Researcher: The target is a Bifidobacterium flavodoxin/nitric oxide synthase protein: MKALIVIESCFGNTEQIAQAIVAGLRSRDIEAAVVQANQSPKIDDIELLIIGAPTHSLGLPKPATRRQANAKGGHAEESGVSEWLDALAKLQGRRVAAFATVTGGRFTGSAARAIAKKMRRHSADVVACEDFLVSGTQGPIADGELTRAEQWGAALI

The starting minibinder has 63 residues: NDLSGREFFELIAEDFDPDDPNQREFHNLLRAFVEANPNATPADVHAFLQELDAQGKEDEARQ

The predicted pose of the binder on its target:
């Protein structure tokens, strides 16, 4: 089985979660790699597609929200997961999992739920959807969340 | 970029979850802010979002 983790990360938090997920997959002897969405990765031979993004306001990063993040010291590119997902062909039952980093609170949104919704429109089999807590926009990742991400990755098999 | 505060609000509201009561409340508060402040910039909307986010965390901490 070959897995690909496609991400966008503005402050490095989503990248850290992705690397933990990779560690979990590799503990089950699954080939896994992390790539950035703006590199337009090919997925033709990927059996498990995992997609992750930071949560901006209510959902996925957008050009305007990326500019706001960059004004605060982030390193977002002009395009990311939302744009990559809109360009994808139909997935025809491809197994997909979604994750996000969130800051929490009653009004929090979830980029993972937005990803899952878009993937269902592409006929994907969405097998998991999970949020991982960061202590603030610039991090750090909350205690225990990297361990939880590793466990989540191992459980996707 | 030439987005107005209202256009910025509409962009971020694309992903709002209408089945979540807290998301409905958040959306209503943000819409009311934009309607009351027609000259708001994206930065003004973002600052208000941060205030709402802080309130949401405070509300959750009291549970």
């Amino acid at each position: 089985m070959k897995a690909l983790i496609v991400i966008e990360s503005c402050f490095g938090n989503t990248e850290q979660i992705a690397q933990a997920i990779v560690a979990g997959l590799r503990s089950r002897d699954i080939e896994a790699a992390v790539v950035q969405a703006n590199q337009s990765p090919k997925i033709d031979d990927i059996e498990l597609l995992i997609i992750g993004a930071p949560t901006h306001s209510l959902g996925l990063p957008k050009p305007a929200t990326r500019r706001q993040a960059n004004a605060k010291g982030g390193h977002a590119e002009e395009s990311g997961v939302s744009e990559w997902l809109d360009a994808l062909a139909k997935l025809q039952g491809r197994r997909v999992a979604a994750f996000a980093t969130v800051t929490g609170g009653r009004f929090t949104g979830s980029a993972a739920r937005a990803i899952a919704k878009k993937m269902r429109r592409h006929s994907a089999d969405v097998v998991a959807c999970e949020d991982f807590l960061v202590s603030g926009t610039q991090g750090p990742i909350a205690d225990g969340e990297l361990t939880r991400a590793e466990q989540w990755g191992a459980a996707l098999i | 970029n030439d987005l107005s505060g209202r256009e910025f609000f509409e962009l971020i509201a694309e992903d709002f979850d209408p089945d979540d009561p807290n998301q409905r409340e958040f959306h209503n508060l943000l819409r009311a802010f934009v309607e009351a402040n027609p000259n708001a910039t994206p930065a003004d909307v973002h600052a208000f979002l941060q205030e709402l986010d802080a309130q949401g965390k405070e509300d959750e901490a009291r549970q």

Where does it sit?

Modeller: Against the target's loop residues S57 to L60, K62, T103 to G109 and S135, and its helical residues A64, T65, R67, Q68, K72, R113 and A114. All structures and binding outcomes here are computed, with no experiment behind them. Each variant is compared with the template, the best design so far, and residues are the binder's unless assigned to the target.

Researcher: Does L11I with D53L improve binding?

Modeller: Yes, it is predicted to, and this variant becomes the template. In helix 1, I11 keeps leucine's contact with target K62 and adds target A64. In helix 3, D53 only grazes the target, whereas L53 rests against target F107. Covering that aromatic ring with a nonpolar side chain plausibly helps, though neither swap can take sole credit.

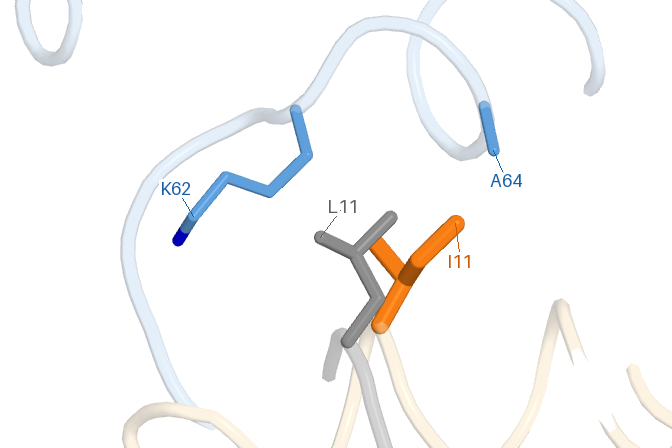
L11I beside target K62 and A64, with the old side chain gray, the new one orange and target residues blue. Here and below, any dashes link polar atoms that lie close in one sampled model; the text counts only contacts that most of the models share.

Researcher: Any binding benefit from I12M with N22E?

Modeller: None. The pair is a large predicted liability. I12 in helix 1 makes only faint contact, while N22 in helix 2 hydrogen-bonds to target R106 and lies against it. The variant cannot be placed reliably on the target, so there are no new contacts to show which swap is responsible.

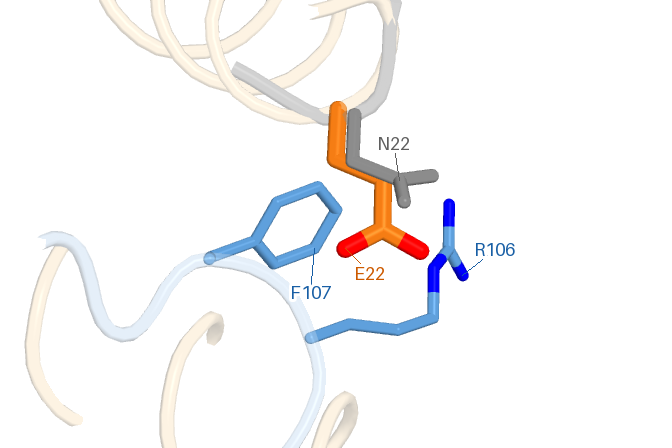
N22E with target R106 and F107.

Researcher: If L3E and D15V were the only differences from the template, would binding remain the same?

Modeller: No, it is expected to fall sharply, and no dependable pose emerges. Loop residue L3 is peripheral, but D15 in helix 1 forms a salt bridge with target K62, hydrogen-bonds to the target's L60 backbone and touches its G59 and A114. Valine cannot make those polar interactions, which makes D15V the likelier cause.

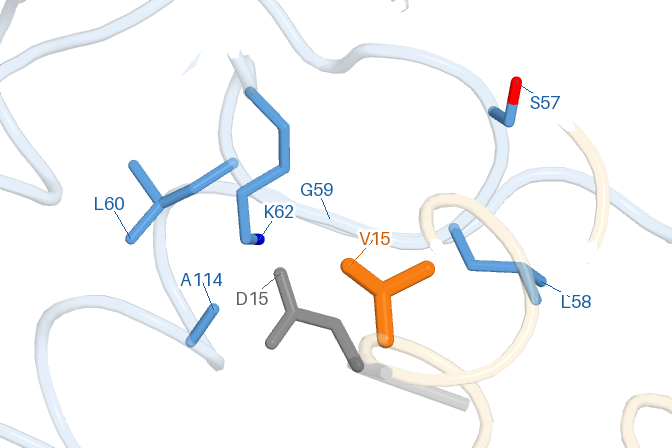
D15V, with the variant laid onto the earlier pose, among target S57, L58, G59, L60, K62 and A114.

Researcher: Is K57I deleterious to binding?

Modeller: No, it is modelled as neutral, and the template keeps lysine. K57 in helix 3 hydrogen-bonds to the backbone of target T103 and S135 and leans on target G105. Isoleucine retains only the G105 contact, suggesting those hydrogen bonds are dispensable.

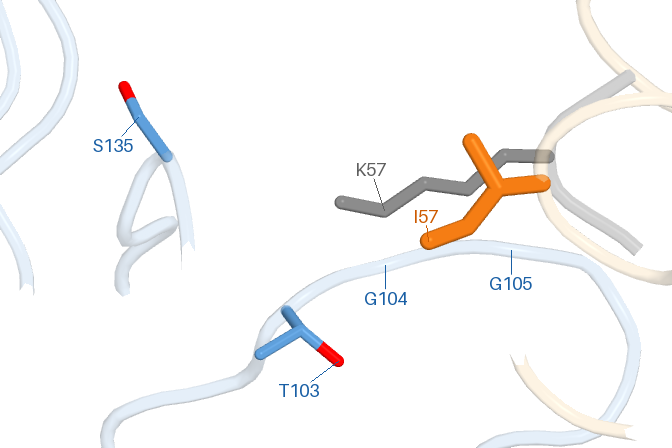
K57I near target T103, G104, G105 and S135.

Researcher: Should F26I go into the affinity-maturation round?

Modeller: Yes; it boosts predicted binding and joins the template. Either side chain at this helix 2 position sits against target L58 and F107. The smaller, branched isoleucine may fit that hydrophobic patch more comfortably, although the unchanged partners don't establish why.

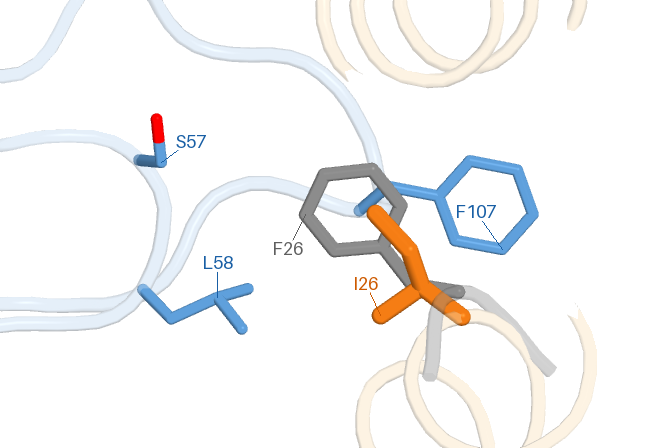
F26I with target S57, L58 and F107.

Researcher: Does E25K with L52R improve binding?

Modeller: No, it makes computed binding far worse. E25 in helix 2 forms a salt bridge with target R106. Lysine still touches target F107 but puts a positive charge beside that arginine, and binder D59 loses its own bridge to it. Position 52 in helix 3 only brushes target F107 either way, so repulsion at 25 is the more evident explanation, though L52R may contribute.

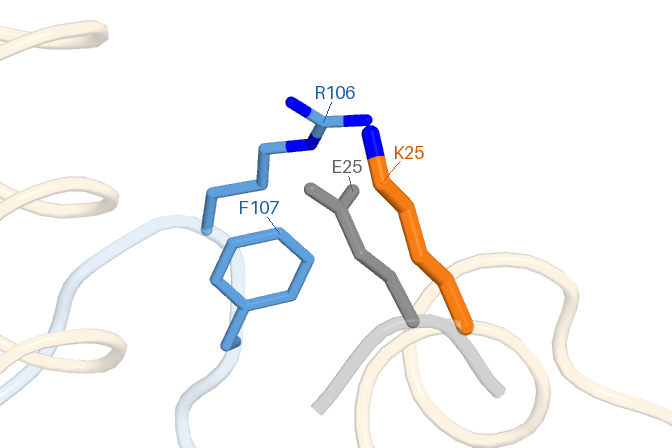
E25K beside target R106 and F107.

Researcher: Any binding benefit from F8S?

Modeller: None. It's a predicted liability. F8 in helix 1 lies across target A64 and Q68, while serine makes no lasting contact, and binder H46 also loses a hydrogen bond to target K72. Small gains elsewhere don't compensate. Reaching this target helix probably takes a bulky side chain.

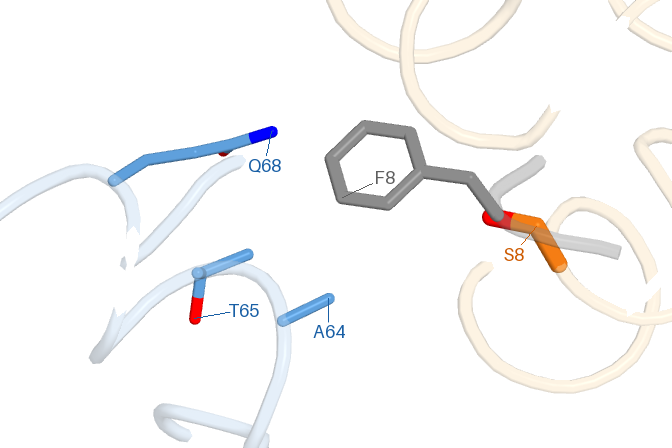
F8S facing target A64, T65 and Q68.

Researcher: If P42Q were the only difference, would binding remain the same?

Modeller: No, it is predicted to increase, so Q42 enters the template. In helix 3, proline skims target Q68, and glutamine skims target A64 and Q68. Such slight contacts don't explain the gain. Replacing proline restores a backbone NH and might let the helix settle differently.

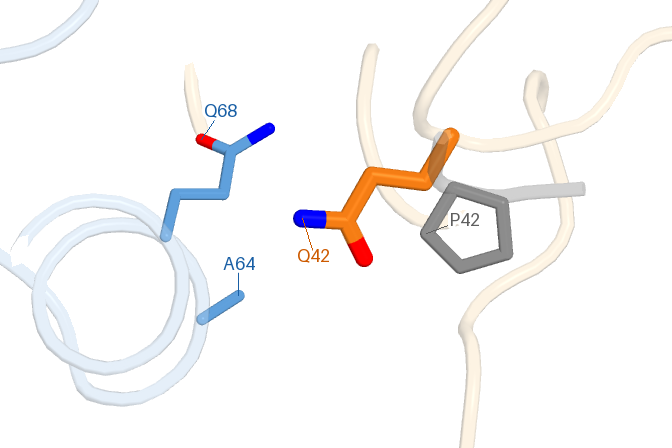
P42Q near target A64 and Q68.

Researcher: Is I26L with D59N deleterious?

Modeller: Yes, severely so in the prediction. Leucine meets target L58 and F107 just as isoleucine does. In helix 3, however, D59 lies against target R106 and pairs with its charge, whereas neutral asparagine holds no stable contact. The lost salt bridge is a likely cause, but leucine's different shape could matter too.

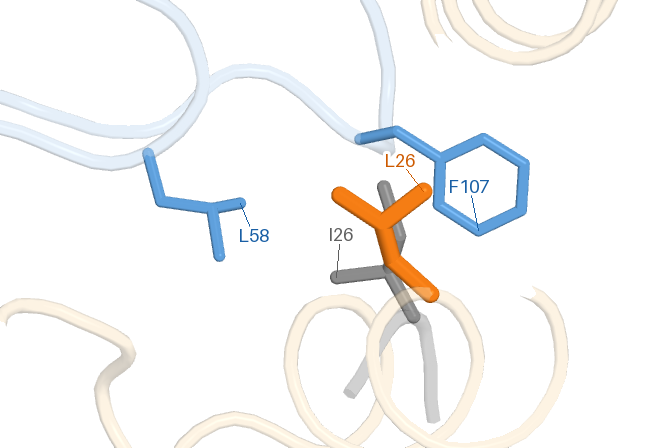
I26L against target L58 and F107.

Researcher: Should L30H with D59E go into affinity maturation?

Modeller: No; the pair seems to undermine modelled binding. E59 keeps the salt bridge to target R106 but loses aspartate's packing against it. L30 in helix 2 grazes target L58, and histidine makes no persistent contact. Glutamate may be too long, or a polar ring at 30 may disturb the binder's own packing.

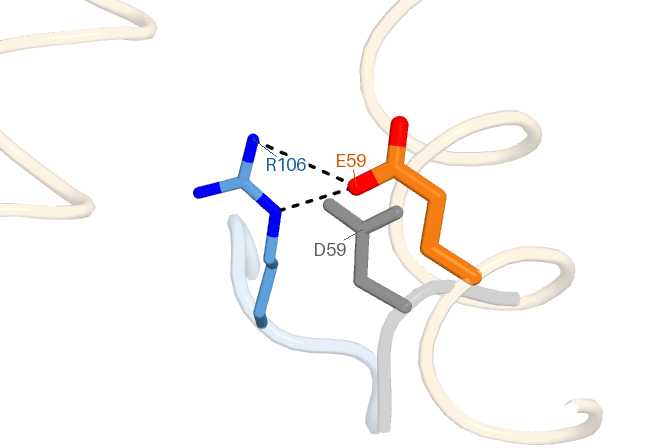
D59E beside target R106.

Researcher: Does K57H improve binding?

Modeller: No, predicted binding gets worse. In this template, lysine hydrogen-bonds to the target's T103 backbone and rests on its T103 and G104. Histidine bonds to the backbone of both and rests on target G104 and G105, so the contacts don't explain the decline. Since isoleucine is tolerated, this spot may prefer an aliphatic chain to a ring.

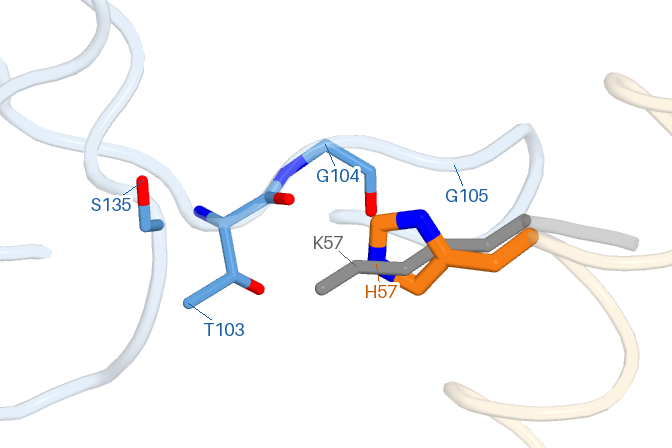
K57H with target T103, G104, G105 and S135.

Researcher: Any benefit from L49H?

Modeller: None. It is computed to weaken binding. Leucine and histidine at this helix 3 position both press against target S57 and L58. With the partners unchanged, the cost may come from burying histidine's polar nitrogens beside a hydrophobic residue.

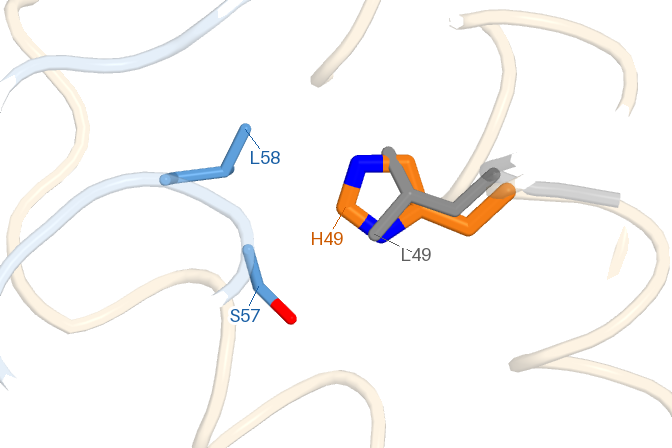
L49H against target S57 and L58.

Researcher: With only N1S and N22W changed, would binding stay the same?

Modeller: No, it is expected to decrease. The first residue merely trades a glancing contact with target R67 for one with target E78. W22 gives up asparagine's hydrogen bond to target R106 and lies on target L58 and F107. The pose shifts, perhaps to accommodate the large ring: F8 leaves target T65 and Q68, and E14 approaches the like charge of target D86.

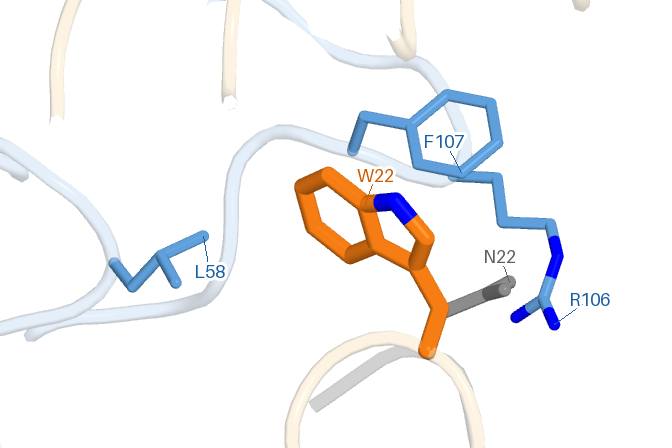
N22W, with the old binder laid onto the new pose, near target L58, R106 and F107.

Researcher: Is L3V with F16V deleterious?

Modeller: No; it is predicted to be advantageous, and both swaps join the template. Both sit in loops. L3 brushes target A64, and V3 also brushes target R67. F16 has no consistent contact, while V16 just reaches target L58. These contacts are too faint to explain the improvement or to credit either swap.

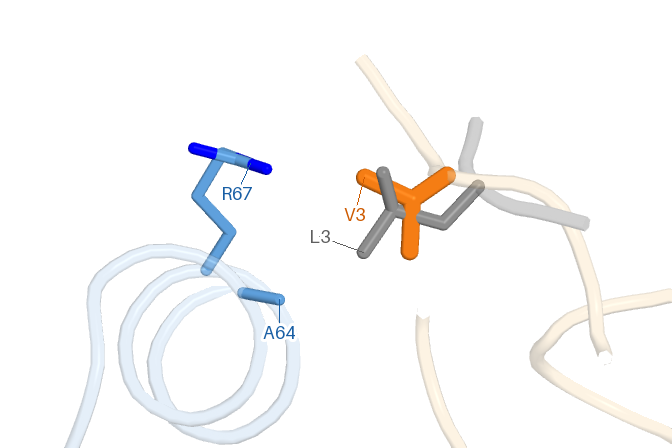
L3V near target A64 and R67.

Researcher: Should Q42A with K57A go into affinity maturation?

Modeller: No; together they lower predicted binding. Position 42 stays marginal, while A57 loses lysine's hydrogen bond and packing along target T103 to G105, scarcely reaching the last of these. H46 also loses its hydrogen bond to target Q68, though D2 gains a salt bridge with target R67. Alanine may be too short at 57, but Q42A could share the blame.

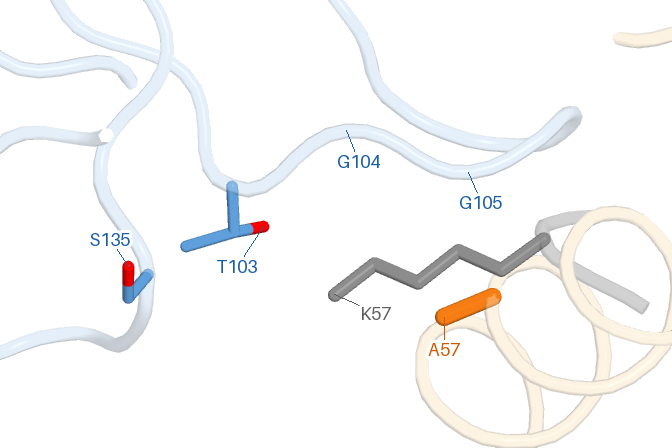
K57A with target T103, G104, G105 and S135.

Researcher: Does N22W with G56W improve binding?

Modeller: No, modelled binding is much worse. N22 hydrogen-bonds to target R106, and G56 in helix 3 bonds to it backbone to backbone. The tryptophans lose those bonds; both contact target F107, and W22 still touches the arginine. Q23 also loses its bonds to the backbone of target F107 and T108, and E25 its bridge to target R106, although E60 gains one. The added bulk probably disrupts the polar network around this loop.

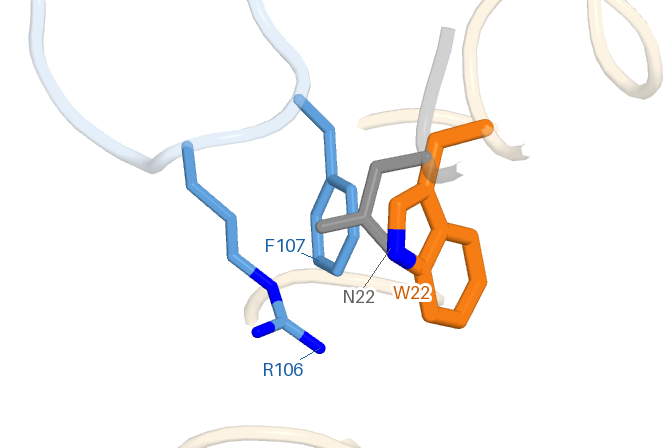
N22W beside target R106 and F107.

Researcher: Any binding benefit from H46Q?

Modeller: No predicted benefit and no harm, so the template keeps histidine. Both residues at this helix 3 position lie against target Q68, but glutamine hydrogen-bonds to target S57, where histidine bonds to target Q68. One polar contact seems to substitute for the other.

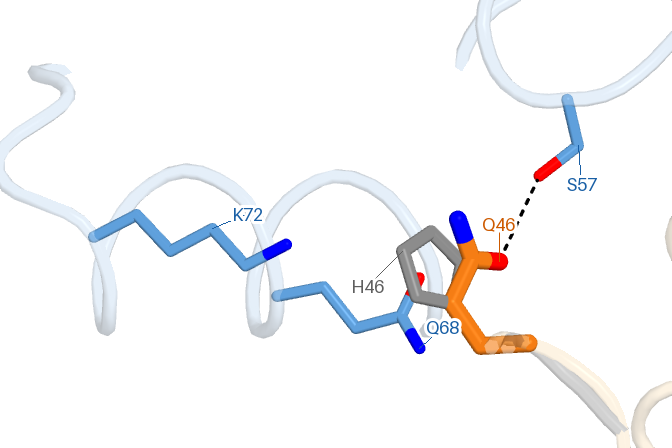
H46Q among target S57, Q68 and K72.

Researcher: Which design comes out best overall?

Modeller: The one carrying L3V, L11I, F16V, F26I, P42Q and D53L. Its interface is confidently modelled, and its predicted binding is far better than the start's: NDVSGREFFEIIAEDVDPDDPNQREIHNLLRAFVEANPNATQADVHAFLQELLAQGKEDEARQ

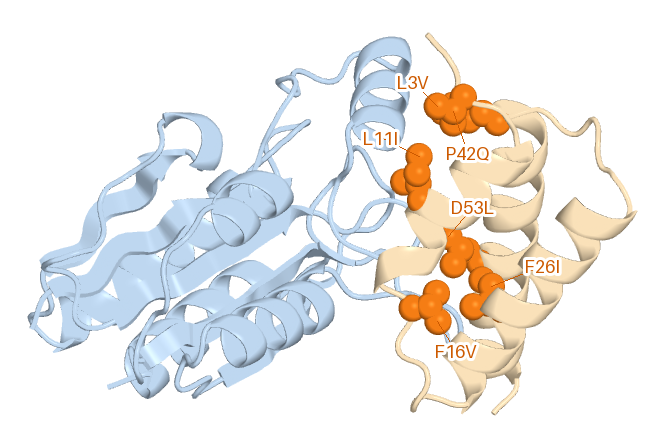
The whole final complex, with the target pale blue, the binder pale orange and side chains that differ from the start as orange spheres.

Researcher: What does this target want from a binder?

Modeller: The predictions favor acidic side chains facing its positive charges: E14 and D15 at target K62, D17 and D20 at target R113, and E25 and D59 at target R106. Around the target's R106 to T108 stretch, they favor the hydrogen bonds of N22, Q23 and the G56 backbone.

They also favor aliphatic cover for target L58 and F107, supplied by I26, L49 and L53, and a large hydrophobic residue, F8, against the helix bearing target A64. Glutamine does better than proline at 42, position 57 accepts lysine or isoleucine, and 46 accepts histidine or glutamine.

Single swaps argue against serine at 8 and histidine at 49 or 57. Paired swaps, where blame is less certain, argue against removing the charge at 15 or 59, reversing it at 25, putting glutamate at 22, or crowding 22 and 56 with tryptophan.